Mutating an antibody Fv against the RcsD HPt domain

The target was the HPt domain of the Escherichia coli phosphotransferase RcsD: AQLHASGYYALFVDTVPDDVKRLYTEAATSDFAALAQTAHRLKGVFAMLNLVPGKQLCETLEHLIREKDVPGIEKYISDIDSYVKSLL

The starting antibody, numbered sequentially along each chain, was: VH: EVQLVESGAEVKKPGSSVKVSCKASGYTGIIYVIHWVRQAPGQGLEWMGGILPIADFTYYAQKFQGRVTITADESTSTAYMELSSLRSEDTAVYYCARADFSGGGIISVWGQGTTVTVSS VL: QSALTQPASVSGSLGQSVTISCTGTSSNIGGDNIVSWYQQHPGKAPNLMIYESTRASGVSNRFSGSKSGNTASLTISGLQAEDEADYYCSSTNSMIYVVFGGGTKLTVL

This is the structural model for those sequences.
Amino acid sequence: AQLHASGYYALFVDTVPDDVKRLYTEAATSDFAALAQTAHRLKGVFAMLNLVPGKQLCETLEHLIREKDVPGIEKYISDIDSYVKSLL
Amino acid sequence: EVQLVESGAEVKKPGSSVKVSCKASGYTGIIYVIHWVRQAPGQGLEWMGGILPIADFTYYAQKFQGRVTITADESTSTAYMELSSLRSEDTAVYYCARADFSGGGIISVWGQGTTVTVSS
Amino acid sequence: QSALTQPASVSGSLGQSVTISCTGTSSNIGGDNIVSWYQQHPGKAPNLMIYESTRASGVSNRFSGSKSGNTASLTISGLQAEDEADYYCSSTNSMIYVVFGGGTKLTVL
């Protein structure tokens, strides 16, 4: 898509999929502080790349983590993962 | 509705390996762990290790490090545990067990168990 | 040897109550650790009964769980013959690592 043409594709591929994997492991380890940090970092990357849907998903995920909304956390990590896969 | 079905009983010689499968059905969650737990005759439950398939992240009890390999195939909803260099004290029932993030992260579902007998 | 200590056996008469203890430390029972209880009949897989104070779906209200300090307890009231089984406590602070108690054989007299 537009990311492929932007010149930032290599940075995206090198960092974003690994951060999505970290969302899963941090959720599974109940490390909500680390999970929040990873969600915040991903939000910044999506914002820098002007990927508004990804940014909004991460904003919602940050809120769900603060609330410790477990079903919401699982859904939004999955939605972020799906969004990222659609860009690769 | 949620089930874990394990492969059939095995009789093995010392020094060989065994690979037990655990097929899941009826699941909707994606953040889950498959644990492997064994029980020697007349003994308690012994945790061996597990896998978080979505992240391809495996972890092992120290006692089994180097002898056990746990893998998963998400396309078939199946996890595997392979135990090598079998000894008679490895004779046990081997269970797979599932914990879901959405279910509080505790083991909530068990397979029926696979009996492995190690004898010469 | 198990890091969680349970009595090897307990007994009670039909209709009475029994309590099975599970003792550990602040690192495996106390704090943020989640304690669960499993029932195992002979030749069968374990079955989840209680996690923290919540009963698993379909579990009789005769079963209750509690925790105080470094000791978790399973209480079974109104004992019935089918309650005769082995009971295991378990603790986890994540879904990655699990610790089991040594198990308690409940005999119904």

All structures and outcomes here were computed by structure prediction, and none was measured in a lab.

1. Heavy I31N, in CDR-H1, sharply decreased predicted affinity relative to the starting antibody, the first parent sequence. The isoleucine had packed against target Y24 and E74 while its backbone hydrogen-bonded to E74. With asparagine, the antibody could not be placed reliably, which suggested that a small polar amide was a poor substitute for that hydrophobic packing.

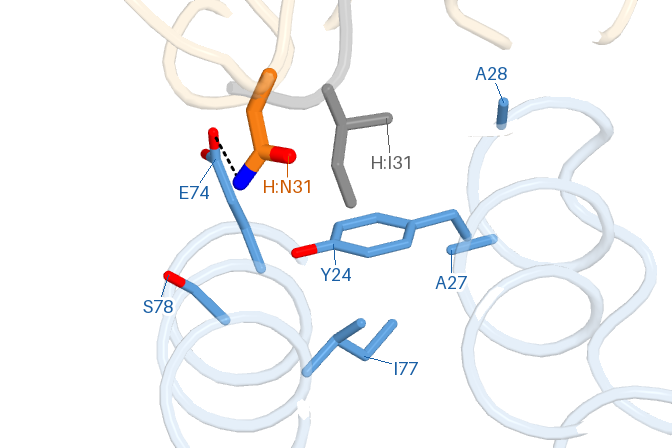
Heavy I31N is shown near target Y24 and E74, with the old side chain gray, the new one orange and target residues blue. Each close-up shows one of several predicted models, with close polar atoms joined by dashes; some don't hold up in repeat predictions, and the text doesn't count them.

2. Heavy A55K, in CDR-H2, came out behind in the prediction. Alanine had only grazed target K21, Y24 and T25. Lysine reached Y24 and formed a salt bridge with target D81, but also approached the positive charge of target K85. That repulsion, along with packing lost at heavy I30 and L52, may have outweighed the salt bridge.

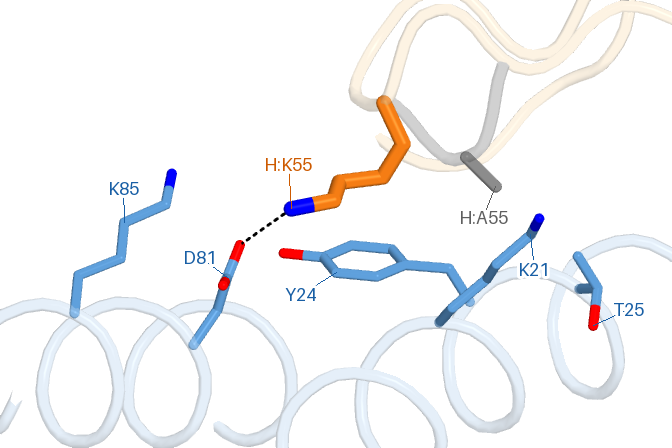
Heavy A55K is shown with target Y24, D81 and K85.

3. Heavy F101L, in CDR-H3, left predicted affinity about the same. Phenylalanine had rested on target A27, V70, I73 and E74, whereas the smaller leucine kept only V70. Heavy I30 also lost packing, while heavy I31 gained target A28. The contacts did not explain why these losses cost so little, and the parent sequence kept phenylalanine.

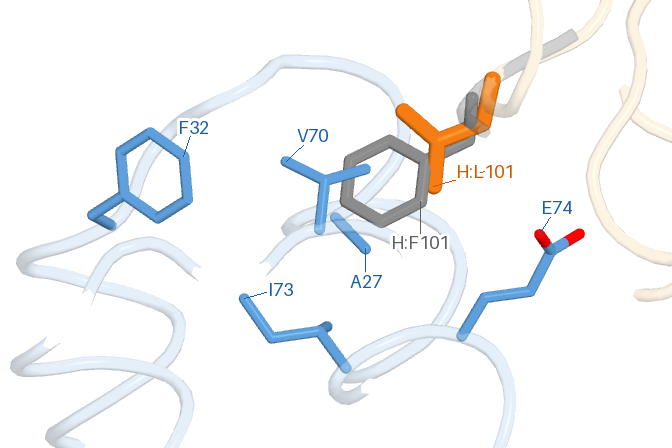
Heavy F101L appears beside target A27, V70, I73 and E74.

4. With heavy L52I, in CDR-H2, the modelled interaction got weaker. Both isomers packed against target T25 and A28, but their neighbours adjusted: despite some new contacts, heavy I30 lost target Y24 and light I96 lost target A28. Isoleucine branches closer to the backbone, a shape that may have fitted less comfortably here.

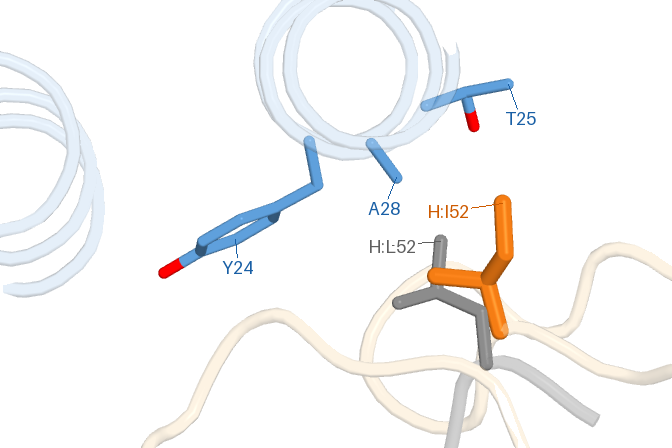
Heavy L52I is drawn with target Y24, T25 and A28.

5. Heavy L52Q came out level in the prediction and was not kept. Glutamine exchanged leucine's packing on target T25 and A28 for a hydrogen bond to the backbone of target Y24. Elsewhere, light N93 gained a backbone hydrogen bond to target S30 and heavy I30 lost some packing. The polar gains may have balanced the losses.

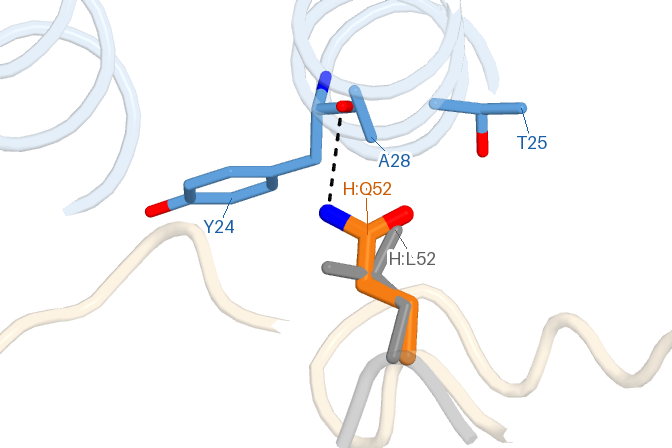
Heavy L52Q is shown beside target Y24, T25 and A28.

6. Light N93K, in CDR-L3, increased predicted affinity, and this design became the parent sequence. Asparagine had brushed target T29 and S30, and lysine merely brushed S30, so direct contacts did not account for the gain. An effect of the added charge or of loop shape was possible.

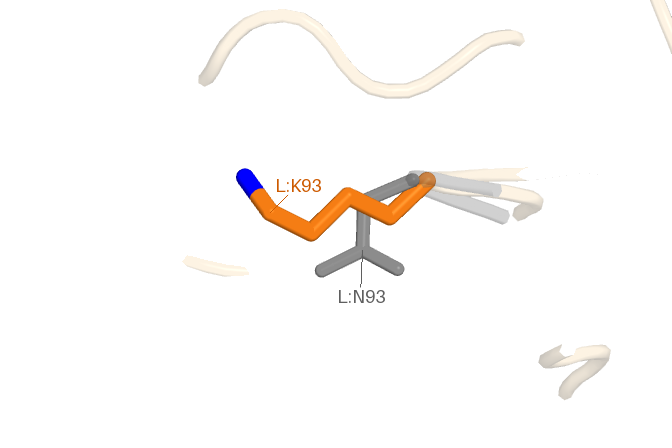
Light N93K is shown with no target residue close enough to draw.

7. Heavy I31R, L52N and I54F together with light S94D made the modelled interaction much weaker. The original residues had covered target Y24, T25, A28, T29 and E74, and the new design had no dependable binding pose. Replacing heavy I31 was a plausible cause, given design 1, but the mutations could not be judged separately.

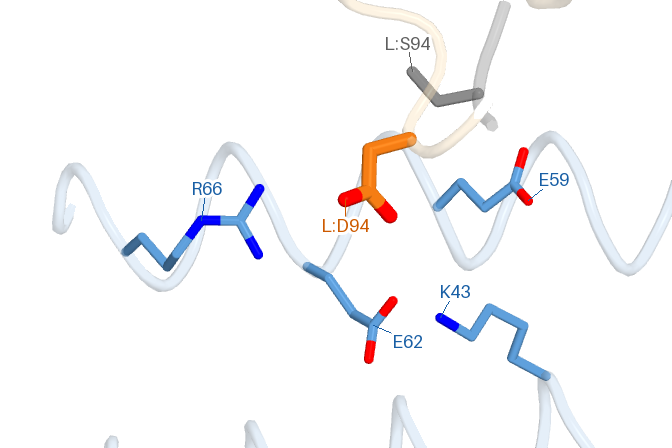
Light S94D is shown near target K43, E59, E62 and R66, with the old binder overlaid on the new pose.

8. Light M95P, in CDR-L3, made little difference to predicted affinity, so the parent sequence stayed. Proline preserved the packing on target A28, but methionine's backbone hydrogen bond with that residue disappeared, consistent with proline having no amide hydrogen. New contacts from light K93 and S94 to target S30 may have compensated.

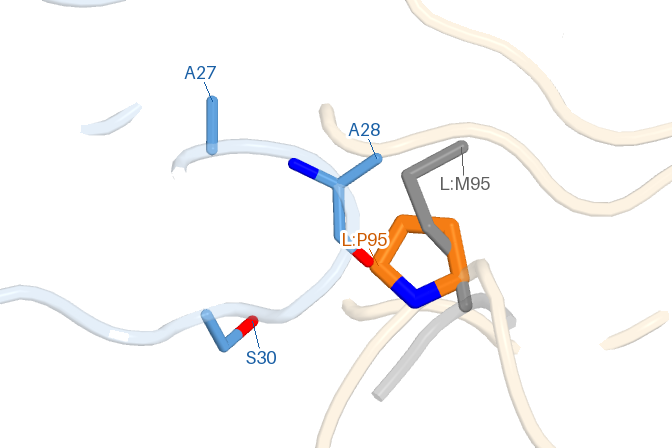
Light M95P appears with target A27, A28 and S30.

9. Light K93Q was expected to hurt binding. Both side chains made only glancing contact with target S30, leaving no clear structural explanation. Lysine had now come out ahead of both asparagine and glutamine, hinting that its positive charge mattered even without a salt bridge.

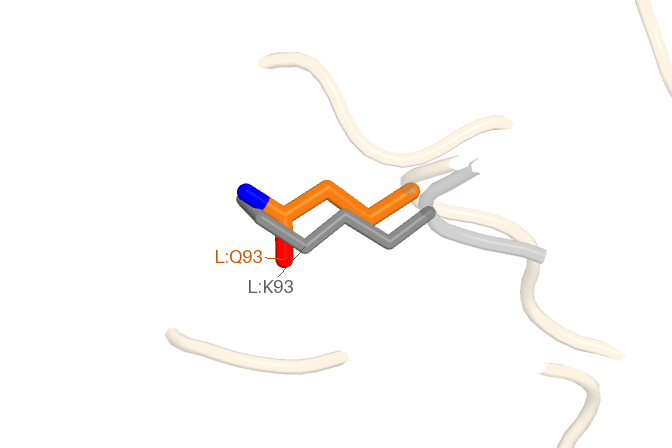
Light K93Q is shown with no target residue within drawing range.

10. Heavy L52I combined with light D32Y, T92V and S94G fell far behind in the prediction. Heavy I52 still lay against target T25 and A28, and light positions 32 and 92 had no lasting target contact before or after. Light G94 gave up serine's packing on target T29, and light M95 and I96 both lost target A28. This loosening of CDR-L3 probably contributed, though no single mutation could be blamed.

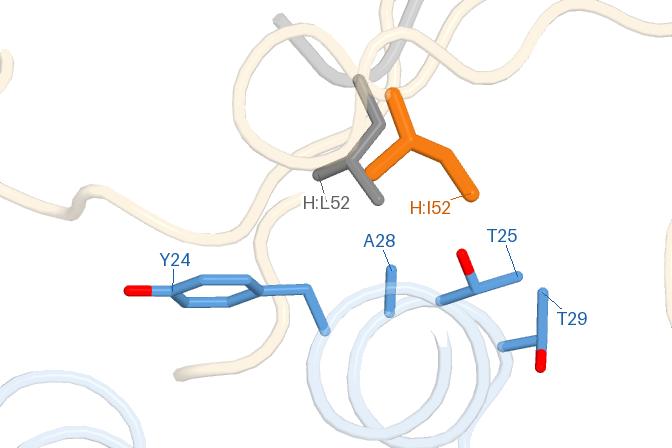
Heavy L52I is drawn with target Y24, T25, A28 and T29.

11. Predicted affinity decreased with heavy F101M. Methionine retained target A27, V70 and E74 but missed I73, and heavy I30 lost its backbone hydrogen bond to target E74. Since leucine had been tolerated with less packing, methionine's flexibility or the lost bond seemed a likelier cause than the missing ring alone.

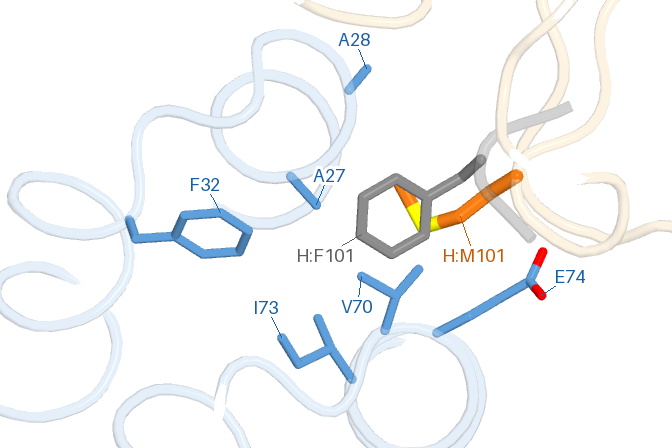
Heavy F101M is shown among target A27, V70, I73 and E74.

12. Heavy F57L, G103L and G104N with light S94G came out slightly ahead in the prediction, and all four entered the parent sequence. In CDR-H2, heavy L57 packed against target T25 as phenylalanine had. In CDR-H3, where neither glycine had held a steady contact, L103 still made none and N104 just reached target V70. Light G94 traded packing on target T29 for a backbone hydrogen bond to S30. Glycine's backbone freedom may have allowed this, but the bond had not appeared in design 10, and the small gain belonged to the group.

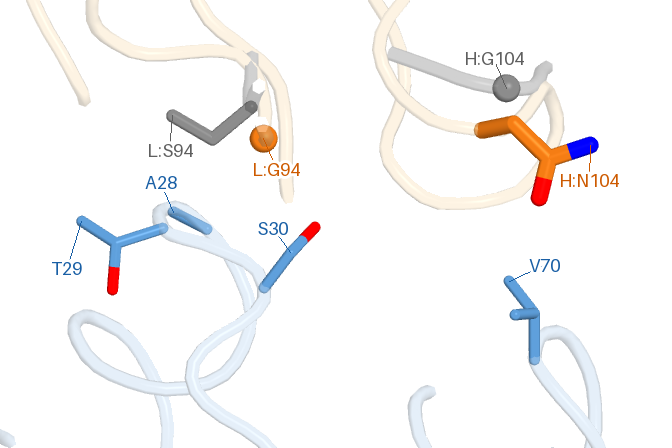
Light S94G and heavy G104N appear with target A28, T29, S30 and V70.

13. Light M95P, applied to this new parent sequence, made the modelled interaction stronger and was carried forward. Proline again kept the packing on target A28 and lost the backbone hydrogen bond. This time, however, neighbouring light I96 formed its own bond with the A28 backbone. Heavy I31 also gained packing on A28, as in design 8. Glycine just before the rigid proline may have let the loop settle differently, which would explain why a formerly neutral mutation now helped.

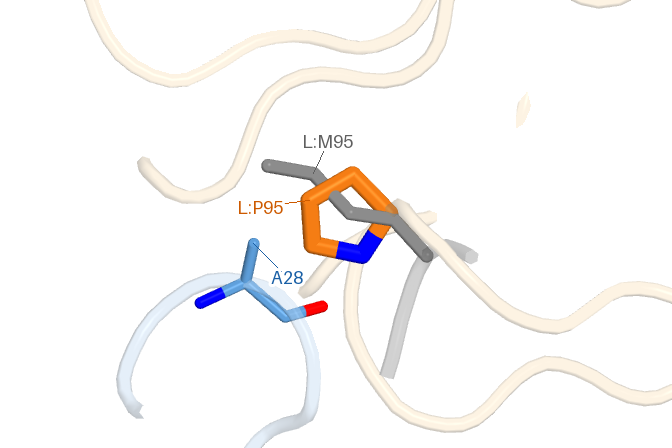
Light M95P is shown against target A28.

14. Light I96F, in CDR-L3, greatly decreased predicted affinity. Isoleucine had packed against target A28 and T29 and supplied the backbone bond to A28, whereas phenylalanine held no stable contact. Light G94 lost its bond to target S30, and heavy-chain packing rearranged around target Y24. The ring was probably too bulky for the space.

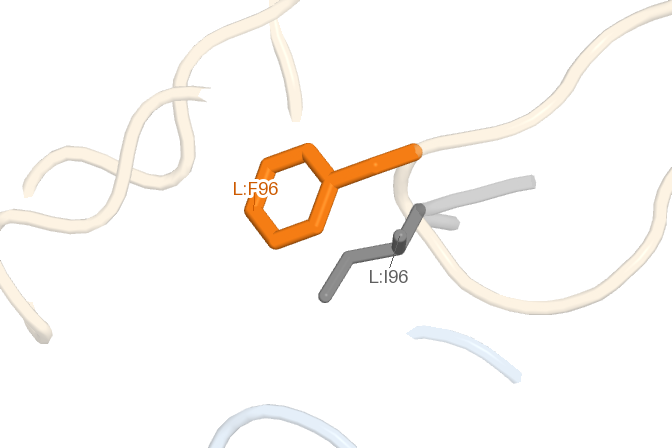
Light I96F is shown with the old binder overlaid on the new pose and no target residue close enough to draw.

15. Light K93Q, repeated on the updated parent sequence, came out far behind in the prediction. Lysine had lightly touched target A28, T29 and S30, and glutamine lost even that. The bond from light G94 to target S30 vanished, and the heavy chain shifted as in design 14. Lysine therefore seemed to support the pose indirectly.

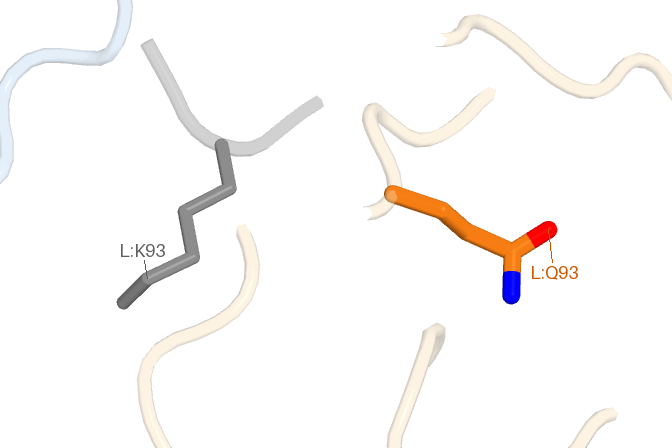
Light K93Q appears with the old binder superposed on the new pose and no target residue in drawing range.

16. Together, heavy I30V, L52Y, F101L and S102Y were expected to hurt binding badly. In CDR-H1, the shorter V30 held on to target E74 but lost Y24 and S78. Heavy Y52 left target T25 for packing and a hydrogen bond at Y24, while heavy L101 lost target F32, I73 and E74. Heavy position 102 remained marginal. Thinner hydrophobic packing in two loops was a plausible cause, although no mutation was isolated.

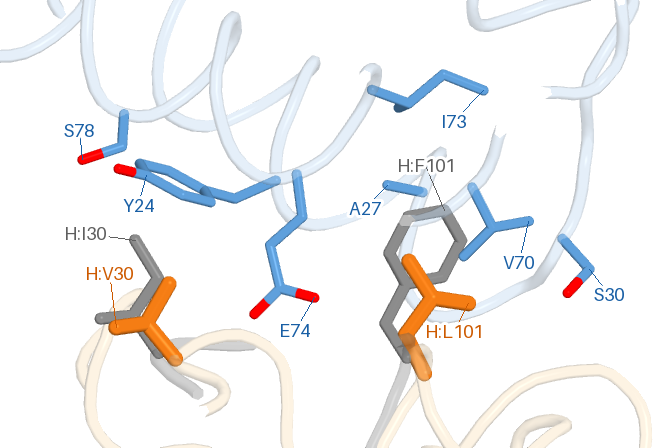
Heavy F101L and I30V are drawn with target Y24, A27, V70, I73, E74 and S78.

17. With heavy F101M on the updated parent sequence, the modelled interaction got much weaker. Methionine kept target A27, V70 and I73 and added a backbone hydrogen bond to S30, but lost F32 and E74. The rearrangement seen in designs 14 and 15 returned, suggesting that this flexible side chain anchored the pose less well than phenylalanine.

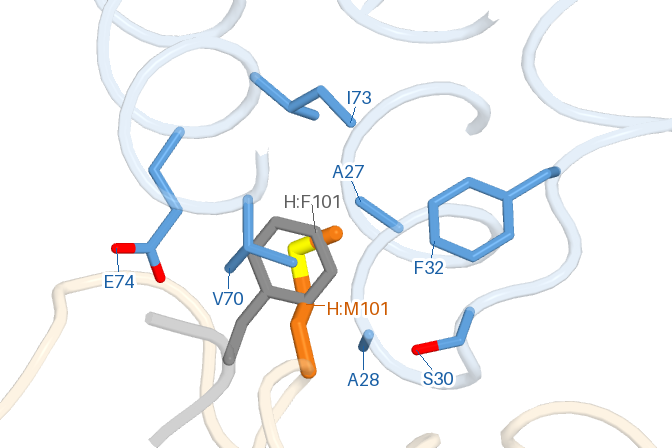
Heavy F101M is shown with target A27, S30, F32, V70, I73 and E74.

Design 13 was the best overall, far ahead of the start in the prediction and with a confidently modelled interface. It carried heavy F57L, G103L and G104N and light N93K, S94G and M95P: VH: EVQLVESGAEVKKPGSSVKVSCKASGYTGIIYVIHWVRQAPGQGLEWMGGILPIADLTYYAQKFQGRVTITADESTSTAYMELSSLRSEDTAVYYCARADFSLNGIISVWGQGTTVTVSS VL: QSALTQPASVSGSLGQSVTISCTGTSSNIGGDNIVSWYQQHPGKAPNLMIYESTRASGVSNRFSGSKSGNTASLTISGLQAEDEADYYCSSTKGPIYVVFGGGTKLTVL

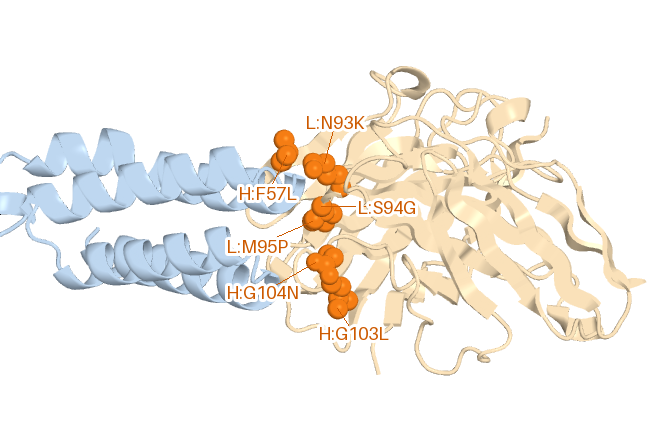
The final complex is shown with the target pale blue, the binder pale orange and side chains that differ from the start as orange spheres.

The predictions favored a binder that laid hydrophobic side chains across the target's helical surface at Y24 to F32 and V70 to S78, secured by backbone hydrogen bonds. Isoleucines at heavy 30 and 31 covered target Y24 and bonded to E74, with heavy I54 adding packing on Y24. Phenylalanine at heavy 101 spanned target A27, F32, V70, I73 and E74, although leucine was tolerated in the starting antibody. Heavy 52 accepted leucine or glutamine. In the light chain, the favored loop had a positive lysine at 93, a glycine and proline pair at 94 and 95, and isoleucine at 96, with backbone bonds to target A28 and S30.

The predictions disfavored asparagine at heavy 31, isoleucine at heavy 52, lysine at heavy 55, methionine at heavy 101, neutral amides at light 93 and a bulky ring at light 96. An added salt bridge or hydrogen bond brought no predicted gain where the existing packing suffered.